Mutating a minibinder against Gordonia acyl-coenzyme A thioesterase THEM4

The target, THEM4 from Gordonia: MTAVAPESTDTETLTWNDAFGPTTAADDPFADLTRAVSELQEAFTRCRPDRHSALDAAAQLRRVTKQLRAQEVSEDDQLAGRLWSRPGRGQTMAPALTIDEVTDEHAVGRVTVGRFHSGRYALNGGVTPLIFDEILSRLGNSGGRAWGRTASLTVDYRSPAPLHVELTVTADVVGHDGRKRYLRGAITHADVLIAQAHGLWIATRPEYLCAPTDLIDEGGHA

The starting minibinder, 64 residues long: MSKASVIVEVDKDGKPTVRTKSSPDEIEELKEKFKEIIDTYDFTHEQREFLRYAEYRFVRRFEQ

The two are predicted to dock like this:
Amino acid sequence: MTAVAPESTDTETLTWNDAFGPTTAADDPFADLTRAVSELQEAFTRCRPDRHSALDAAAQLRRVTKQLRAQEVSEDDQLAGRLWSRPGRGQTMAPALTIDEVTDEHAVGRVTVGRFHSGRYALNGGVTPLIFDEILSRLGNSGGRAWGRTASLTVDYRSPAPLHVELTVTADVVGHDGRKRYLRGAITHADVLIAQAHGLWIATRPEYLCAPTDLIDEGGHA
Amino acid sequence: MSKASVIVEVDKDGKPTVRTKSSPDEIEELKEKFKEIIDTYDFTHEQREFLRYAEYRFVRRFEQ
């Protein structure tokens, strides 16, 4: 039983800013699958299986892979990396960043890094830029700014990023020059600067943007 | 009689807003309308990714 919207009809709106605002945890089946993949990657990284266990695990994983391949779709229809409102966007290549705040000039997030994303006892130096790209892209495309793309990203490593603890990730708008947006990022833990980044985002020229359009379909008597 | 609708408005900065009206028995119609819009208009790559995300979000609420 439900106190249903009239005639079981639902109306919903999604704005661009909803997609580039703070993240919200997700619990749908694809989110669960994503977490399972992350958990597998961590377990794989931390284990030293005997021969029988390794062969058995590989066989099980190949069965799962076959099941997923049966649901393969074209790149345009794929979900991983495109679920903007959730931490990590439905992918596991980078640690899942939770973004708590996005304003026009500042963003704040949190990330915990496990063994899968580590080098030796600390965050892998090649993974750090992925964390920065996530938060800088989120900030750089927020507010009233036109869509922009990463043109360059420089990372300075100041101290090792500890594993298994929550790191703070921040981003700030430094300035702009025409279509260039200068952004800055930082990762900290317990007031220690772990890494900092400088990014350049380039705004898309207006002539490449779609004109505003109201679209009406046959069922659109709403 | 209710039919699914998808309305996409793009503001002066190129940022789309999607509004849908649909019921659970119109899931396939909703998917088709998203595909038609995405295929018909010359959206940027980023706008198209946003529209694909919107489709996923709106369709999915009926599959839960």

The site has two adjoining parts. The binder's second strand pairs with a target strand through the backbones of target Asp10, Glu12 and Leu14, while its second helix lies across target Leu14, Trp16, Leu83 and Trp84, reaching Trp147. The target's C-terminal tail runs alongside. All structures and outcomes here are computed rather than measured, with each mutation's effect deduced from how a model rates the predicted interface. Each candidate is made from the best design so far, the template, and compared with it.

Candidate 1. Glu9 to Ile, in the binder's first strand, leaves the prediction essentially unchanged. The glutamate only grazes target Thr213, and the isoleucine finds no lasting partner. Binder Val8 and Tyr41 let go of target Leu215, apparently at little cost. The starting design remains the template.

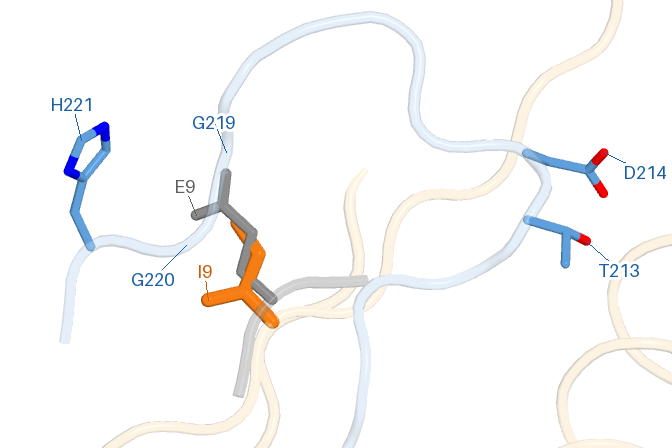
Glu9 to Ile near target Thr213 and Asp214, with the old side chain gray, the new one orange and target residues blue. Dashes in these pictures mark polar contacts in a single prediction; the discussion ignores those that don't recur across predictions.

Candidate 2. Tyr53 to Glu, in the second helix, brings a predicted gain. The tyrosine rests against target Leu14, Leu83 and Trp84 and hydrogen-bonds to Ser85. Glutamate keeps the Leu83 and Ser85 contacts and bonds to the Trp84 backbone, while binder Arg57 now also reaches Ser85. A slimmer side chain may fit this target loop better than a ring. Glu53 is carried forward.

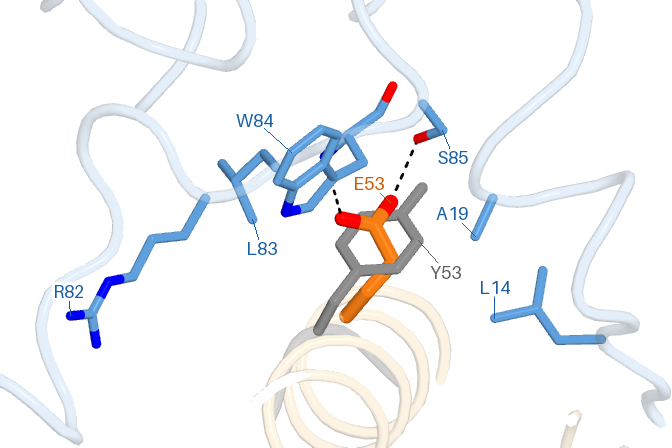
Tyr53 to Glu, with target Leu14, Leu83, Trp84 and Ser85.

Candidate 3. Val6 to Tyr, in the first strand, produces a large predicted loss. The valine has no consistent target contact, yet with tyrosine the binder cannot be placed reliably. The contacts do not explain this, though the ring might disturb the binder's own fold.

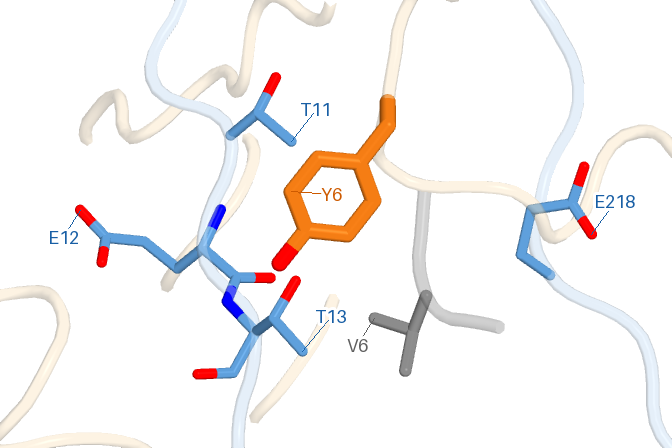
Val6 to Tyr laid onto the template's pose, with target Thr11, Glu12, Thr13 and Glu218.

Candidate 4. Thr44 to Phe, in the loop before the second helix, gives a large predicted loss. Threonine sits against target Tyr208, whereas the mutant has no dependable docking. A small polar residue often helps start a helix, and phenylalanine may serve that role poorly.

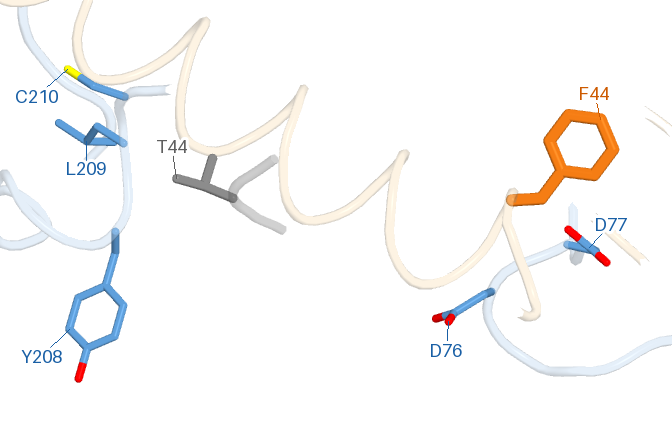
Thr44 to Phe superposed on the template's pose, near target Tyr208, Leu209 and Cys210.

Candidate 5. Changing Arg57 to Ser in the second helix leads to a predicted loss. Arginine lies against target Leu14 and hydrogen-bonds to Ser85, jobs suited to its long stem and polar tip. Serine is probably too short for either, although the mutant's placement is too uncertain to tell.

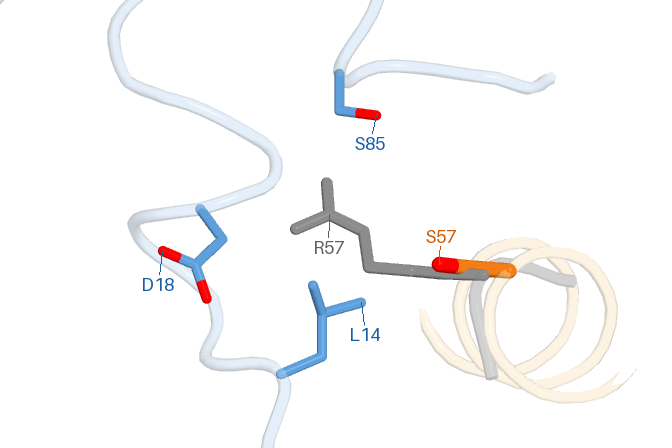
Arg57 to Ser, with target Leu14, Asp18 and Ser85.

Candidate 6. Ala54 to Arg, in the same helix, comes out as a large predicted loss. Alanine just brushes target Leu14, and with arginine no convincing complex emerges. There may be little room for a long, charged side chain beside that leucine.

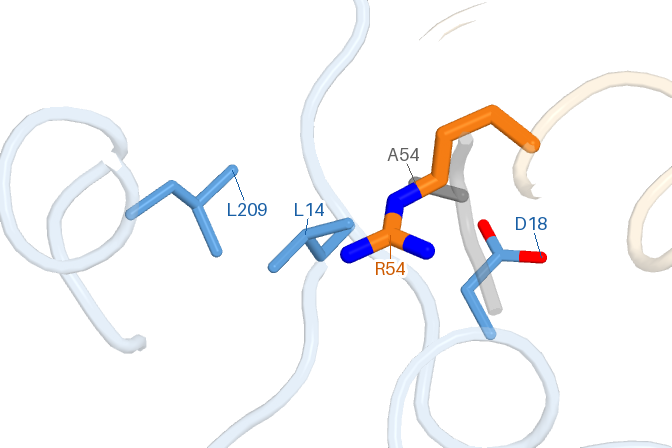
Ala54 to Arg, with target Leu14, Asp18 and Leu209.

Candidate 7. With Glu46 to Leu, early in the second helix, the predicted loss is large. Glutamate both leans on target Trp147 and hydrogen-bonds to it. Leucine cannot make that bond and its branched shape may fit badly, but the mutant's pose is too doubtful to separate these explanations.

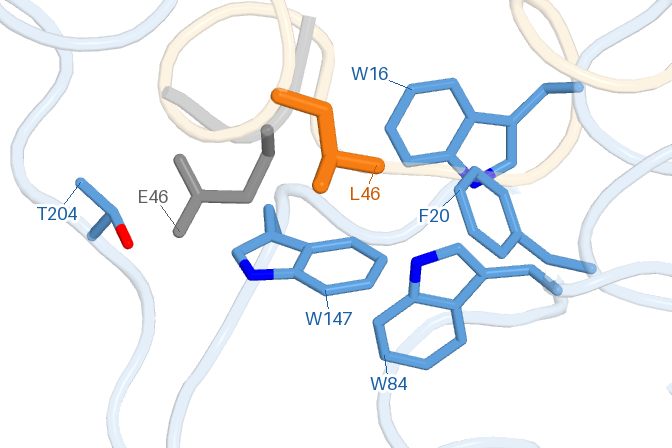
Glu46 to Leu laid onto the template's pose, among target Trp16, Phe20, Trp84 and Trp147.

Candidate 8. Glu49 to Pro, in the second helix, results in a predicted loss. Proline still touches target Arg82 and adds Trp84, but the salt bridge to Arg82 is gone. The binder shifts, and its Phe50 leaves target Phe20. Both the missing charge and proline's tendency to distort helices could contribute.

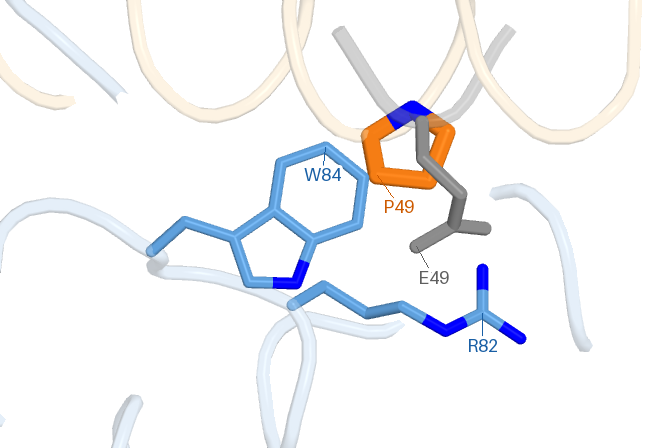
Glu49 to Pro beside target Arg82 and Trp84.

Candidate 9. Pro16 to Leu, in the second strand, yields a large predicted gain. Both residues lie against target Trp16, but leucine also makes a backbone hydrogen bond with it. Proline lacks an amide hydrogen, so replacing it plausibly lets the strand pairing extend. As the binder resettles, its Thr17 meets target Thr15 and its Gln47 meets target Trp16. Leu16 joins Glu53 in the template.

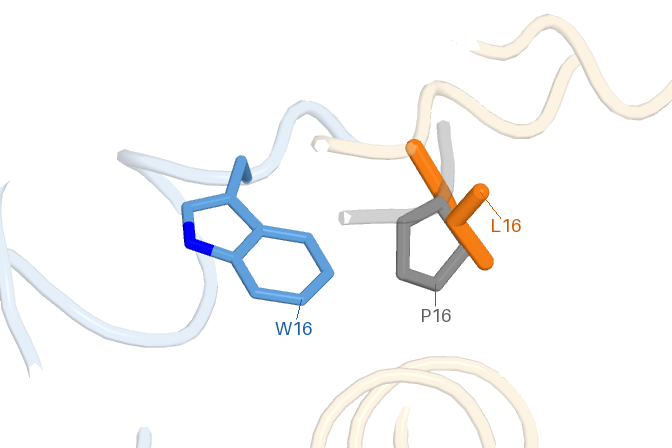
Binder Pro16 to Leu beside target Trp16.

Candidate 10. Lys15 to Asn, in the second strand, causes a large predicted loss. Asparagine keeps lysine's contact with target Trp16 and adds hydrogen bonds to it and to the Gly144 backbone. The binder moves, however, and its Glu53 no longer presses on target Ser85. These contacts hardly account for so large a drop, a reminder that extra hydrogen bonds need not help.

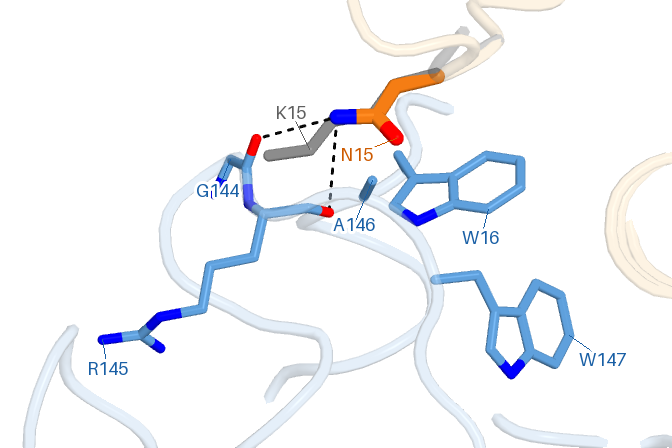
Lys15 to Asn near target Trp16 and Gly144, with the old binder laid onto the new pose.

Candidate 11. Glu53 to Leu, in the second helix, is predicted to be neutral. The hydrogen bonds to target Trp84 and Ser85 disappear, and in an altered pose leucine touches target Ala19 instead. Those bonds therefore seem replaceable, and the earlier gain here may owe more to removing tyrosine than to adding charge. The template keeps Glu53.

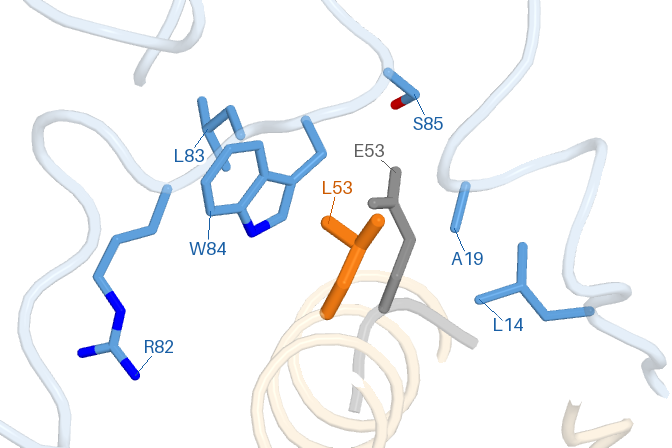
Glu53 to Leu, with target Ala19, Leu83, Trp84 and Ser85.

Candidate 12. Val18 to Ala in the second strand and Glu46 to Met in the second helix together give a predicted gain. Alanine preserves the backbone bond to target Leu14. In this template Glu46 touches target Trp16 and Trp147; methionine, with a shift in pose, reaches Phe20 and Trp84 as well. Its flexible, unbranched chain may suit this aromatic cluster better than leucine's, but leucine was tried on an earlier template, and neither mutation here is tested alone. Both are carried forward.

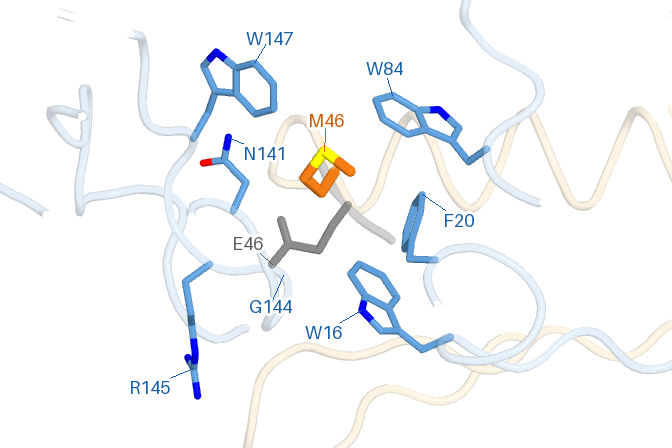
Glu46 to Met among target Trp16, Phe20, Trp84 and Trp147.

Candidate 13. Lys15 to Asn, repeated on the new template, earns a predicted gain. Lysine touches target Trp16 and Gly143, and asparagine retains only Trp16, which leaves the improvement unexplained. The same mutation was costly in candidate 10, so its effect appears to depend on binder positions 18 and 46, one or both, perhaps through the pose. Asn15 enters the template.

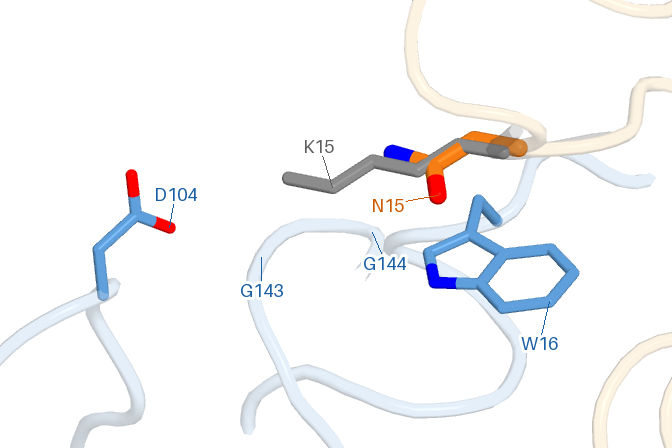
Lys15 to Asn, with target Trp16, Gly143 and Gly144.

Candidate 14. Ala18 to Met, in the second strand, registers a predicted loss. The backbone bond to target Leu14 survives, but the longer side chain gains no contact, and binder Thr20 stops resting on target Glu12. Extra bulk may unsettle the paired strands.

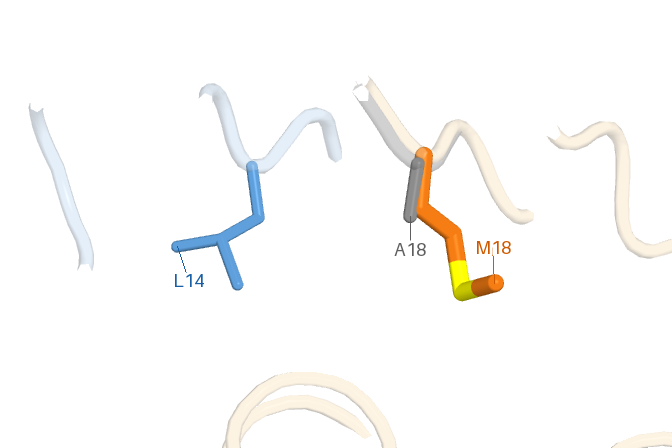
Ala18 to Met beside target Leu14.

Candidate 15. Thr44 to Arg, in the loop before the second helix, incurs a large predicted loss. Threonine now only skims target Leu209 and Cys210, yet the mutant has no trustworthy placement. Since phenylalanine fares similarly, the cause may be size or local backbone geometry more than charge.

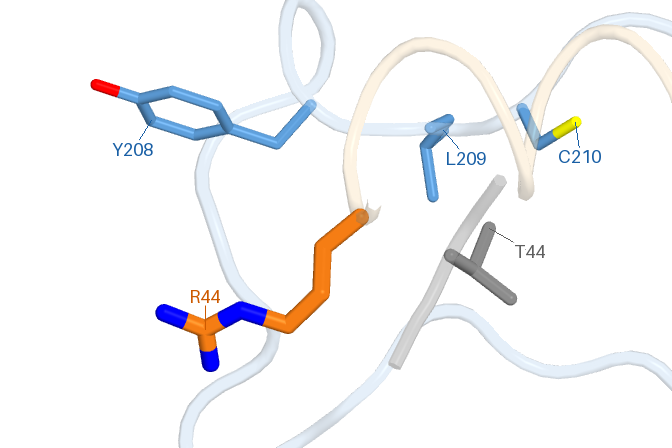
Thr44 to Arg overlaid on the template's pose, near target Tyr208, Leu209 and Cys210.

Candidate 16. Asn15 to Lys and Leu16 to Pro, restoring two starting residues in the second strand, bring a large predicted loss. Lysine regains target Gly143, but proline forfeits the backbone bond to target Trp16, and binder Met46 and Gln47 lose that tryptophan too. This agrees with candidates 9 and 13, although the cost cannot be divided between the two mutations.

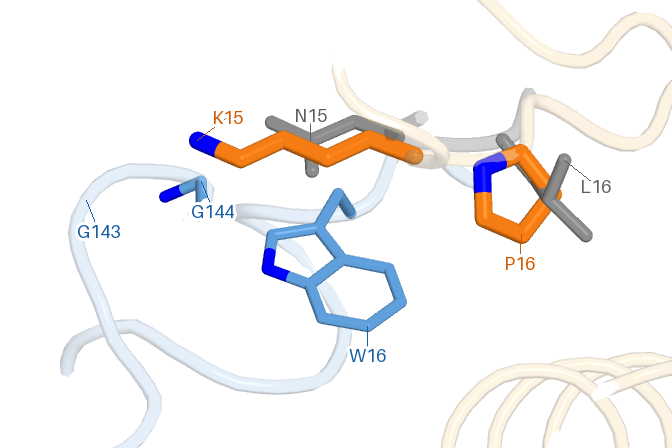
Asn15 to Lys and Leu16 to Pro, with target Trp16, Gly143 and Gly144.

The best design overall is candidate 13: MSKASVIVEVDKDGNLTARTKSSPDEIEELKEKFKEIIDTYDFTHMQREFLREAEYRFVRRFEQ

It carries Lys15 to Asn, Pro16 to Leu, Val18 to Ala, Glu46 to Met and Tyr53 to Glu. Together these give a large predicted gain over the start and a confidently modelled interface.

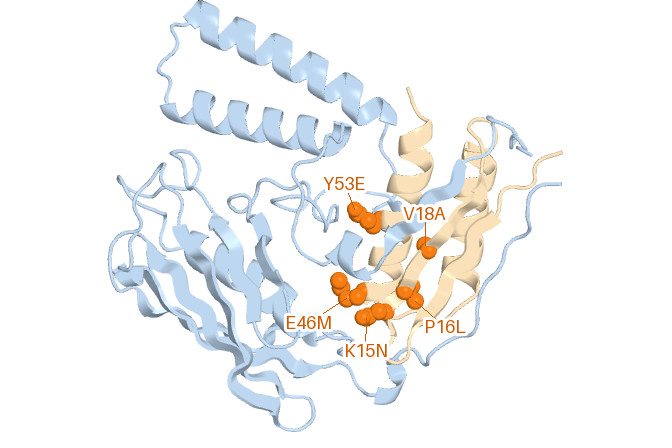
The final complex, with the target pale blue, the binder pale orange and side chains that differ from the start as orange spheres.

The predictions favor a binder strand that pairs through positions 16, 18, 20 and 22 with target Trp16, Leu14, Glu12 and Asp10. Position 16 does best with a residue that offers a backbone amide hydrogen, here leucine, and position 18 prefers alanine to methionine. Asn15 is favored only in the design that already has Ala18 and Met46. The first strand also pairs with the target's tail in the final model, though no candidate establishes what that contributes.

On the binder's helix, the favored arrangement puts a flexible hydrophobic residue, Met46, among the target's aromatic rings, with the caveat that it arrives together with Ala18. Binder Phe50, Tyr56 and Phe58 supply further packing but are never varied. The predictions also favor an acidic residue at 49 facing target Arg82, glutamate or leucine at 53, and a long arginine at 57 spanning target Leu14 and Ser85. They argue against proline at binder positions 16 and 49, leucine at 46 in the setting tested, and bulky replacements for Val6, Thr44 or Ala54, where sparse contact with the target does not mean freedom to mutate.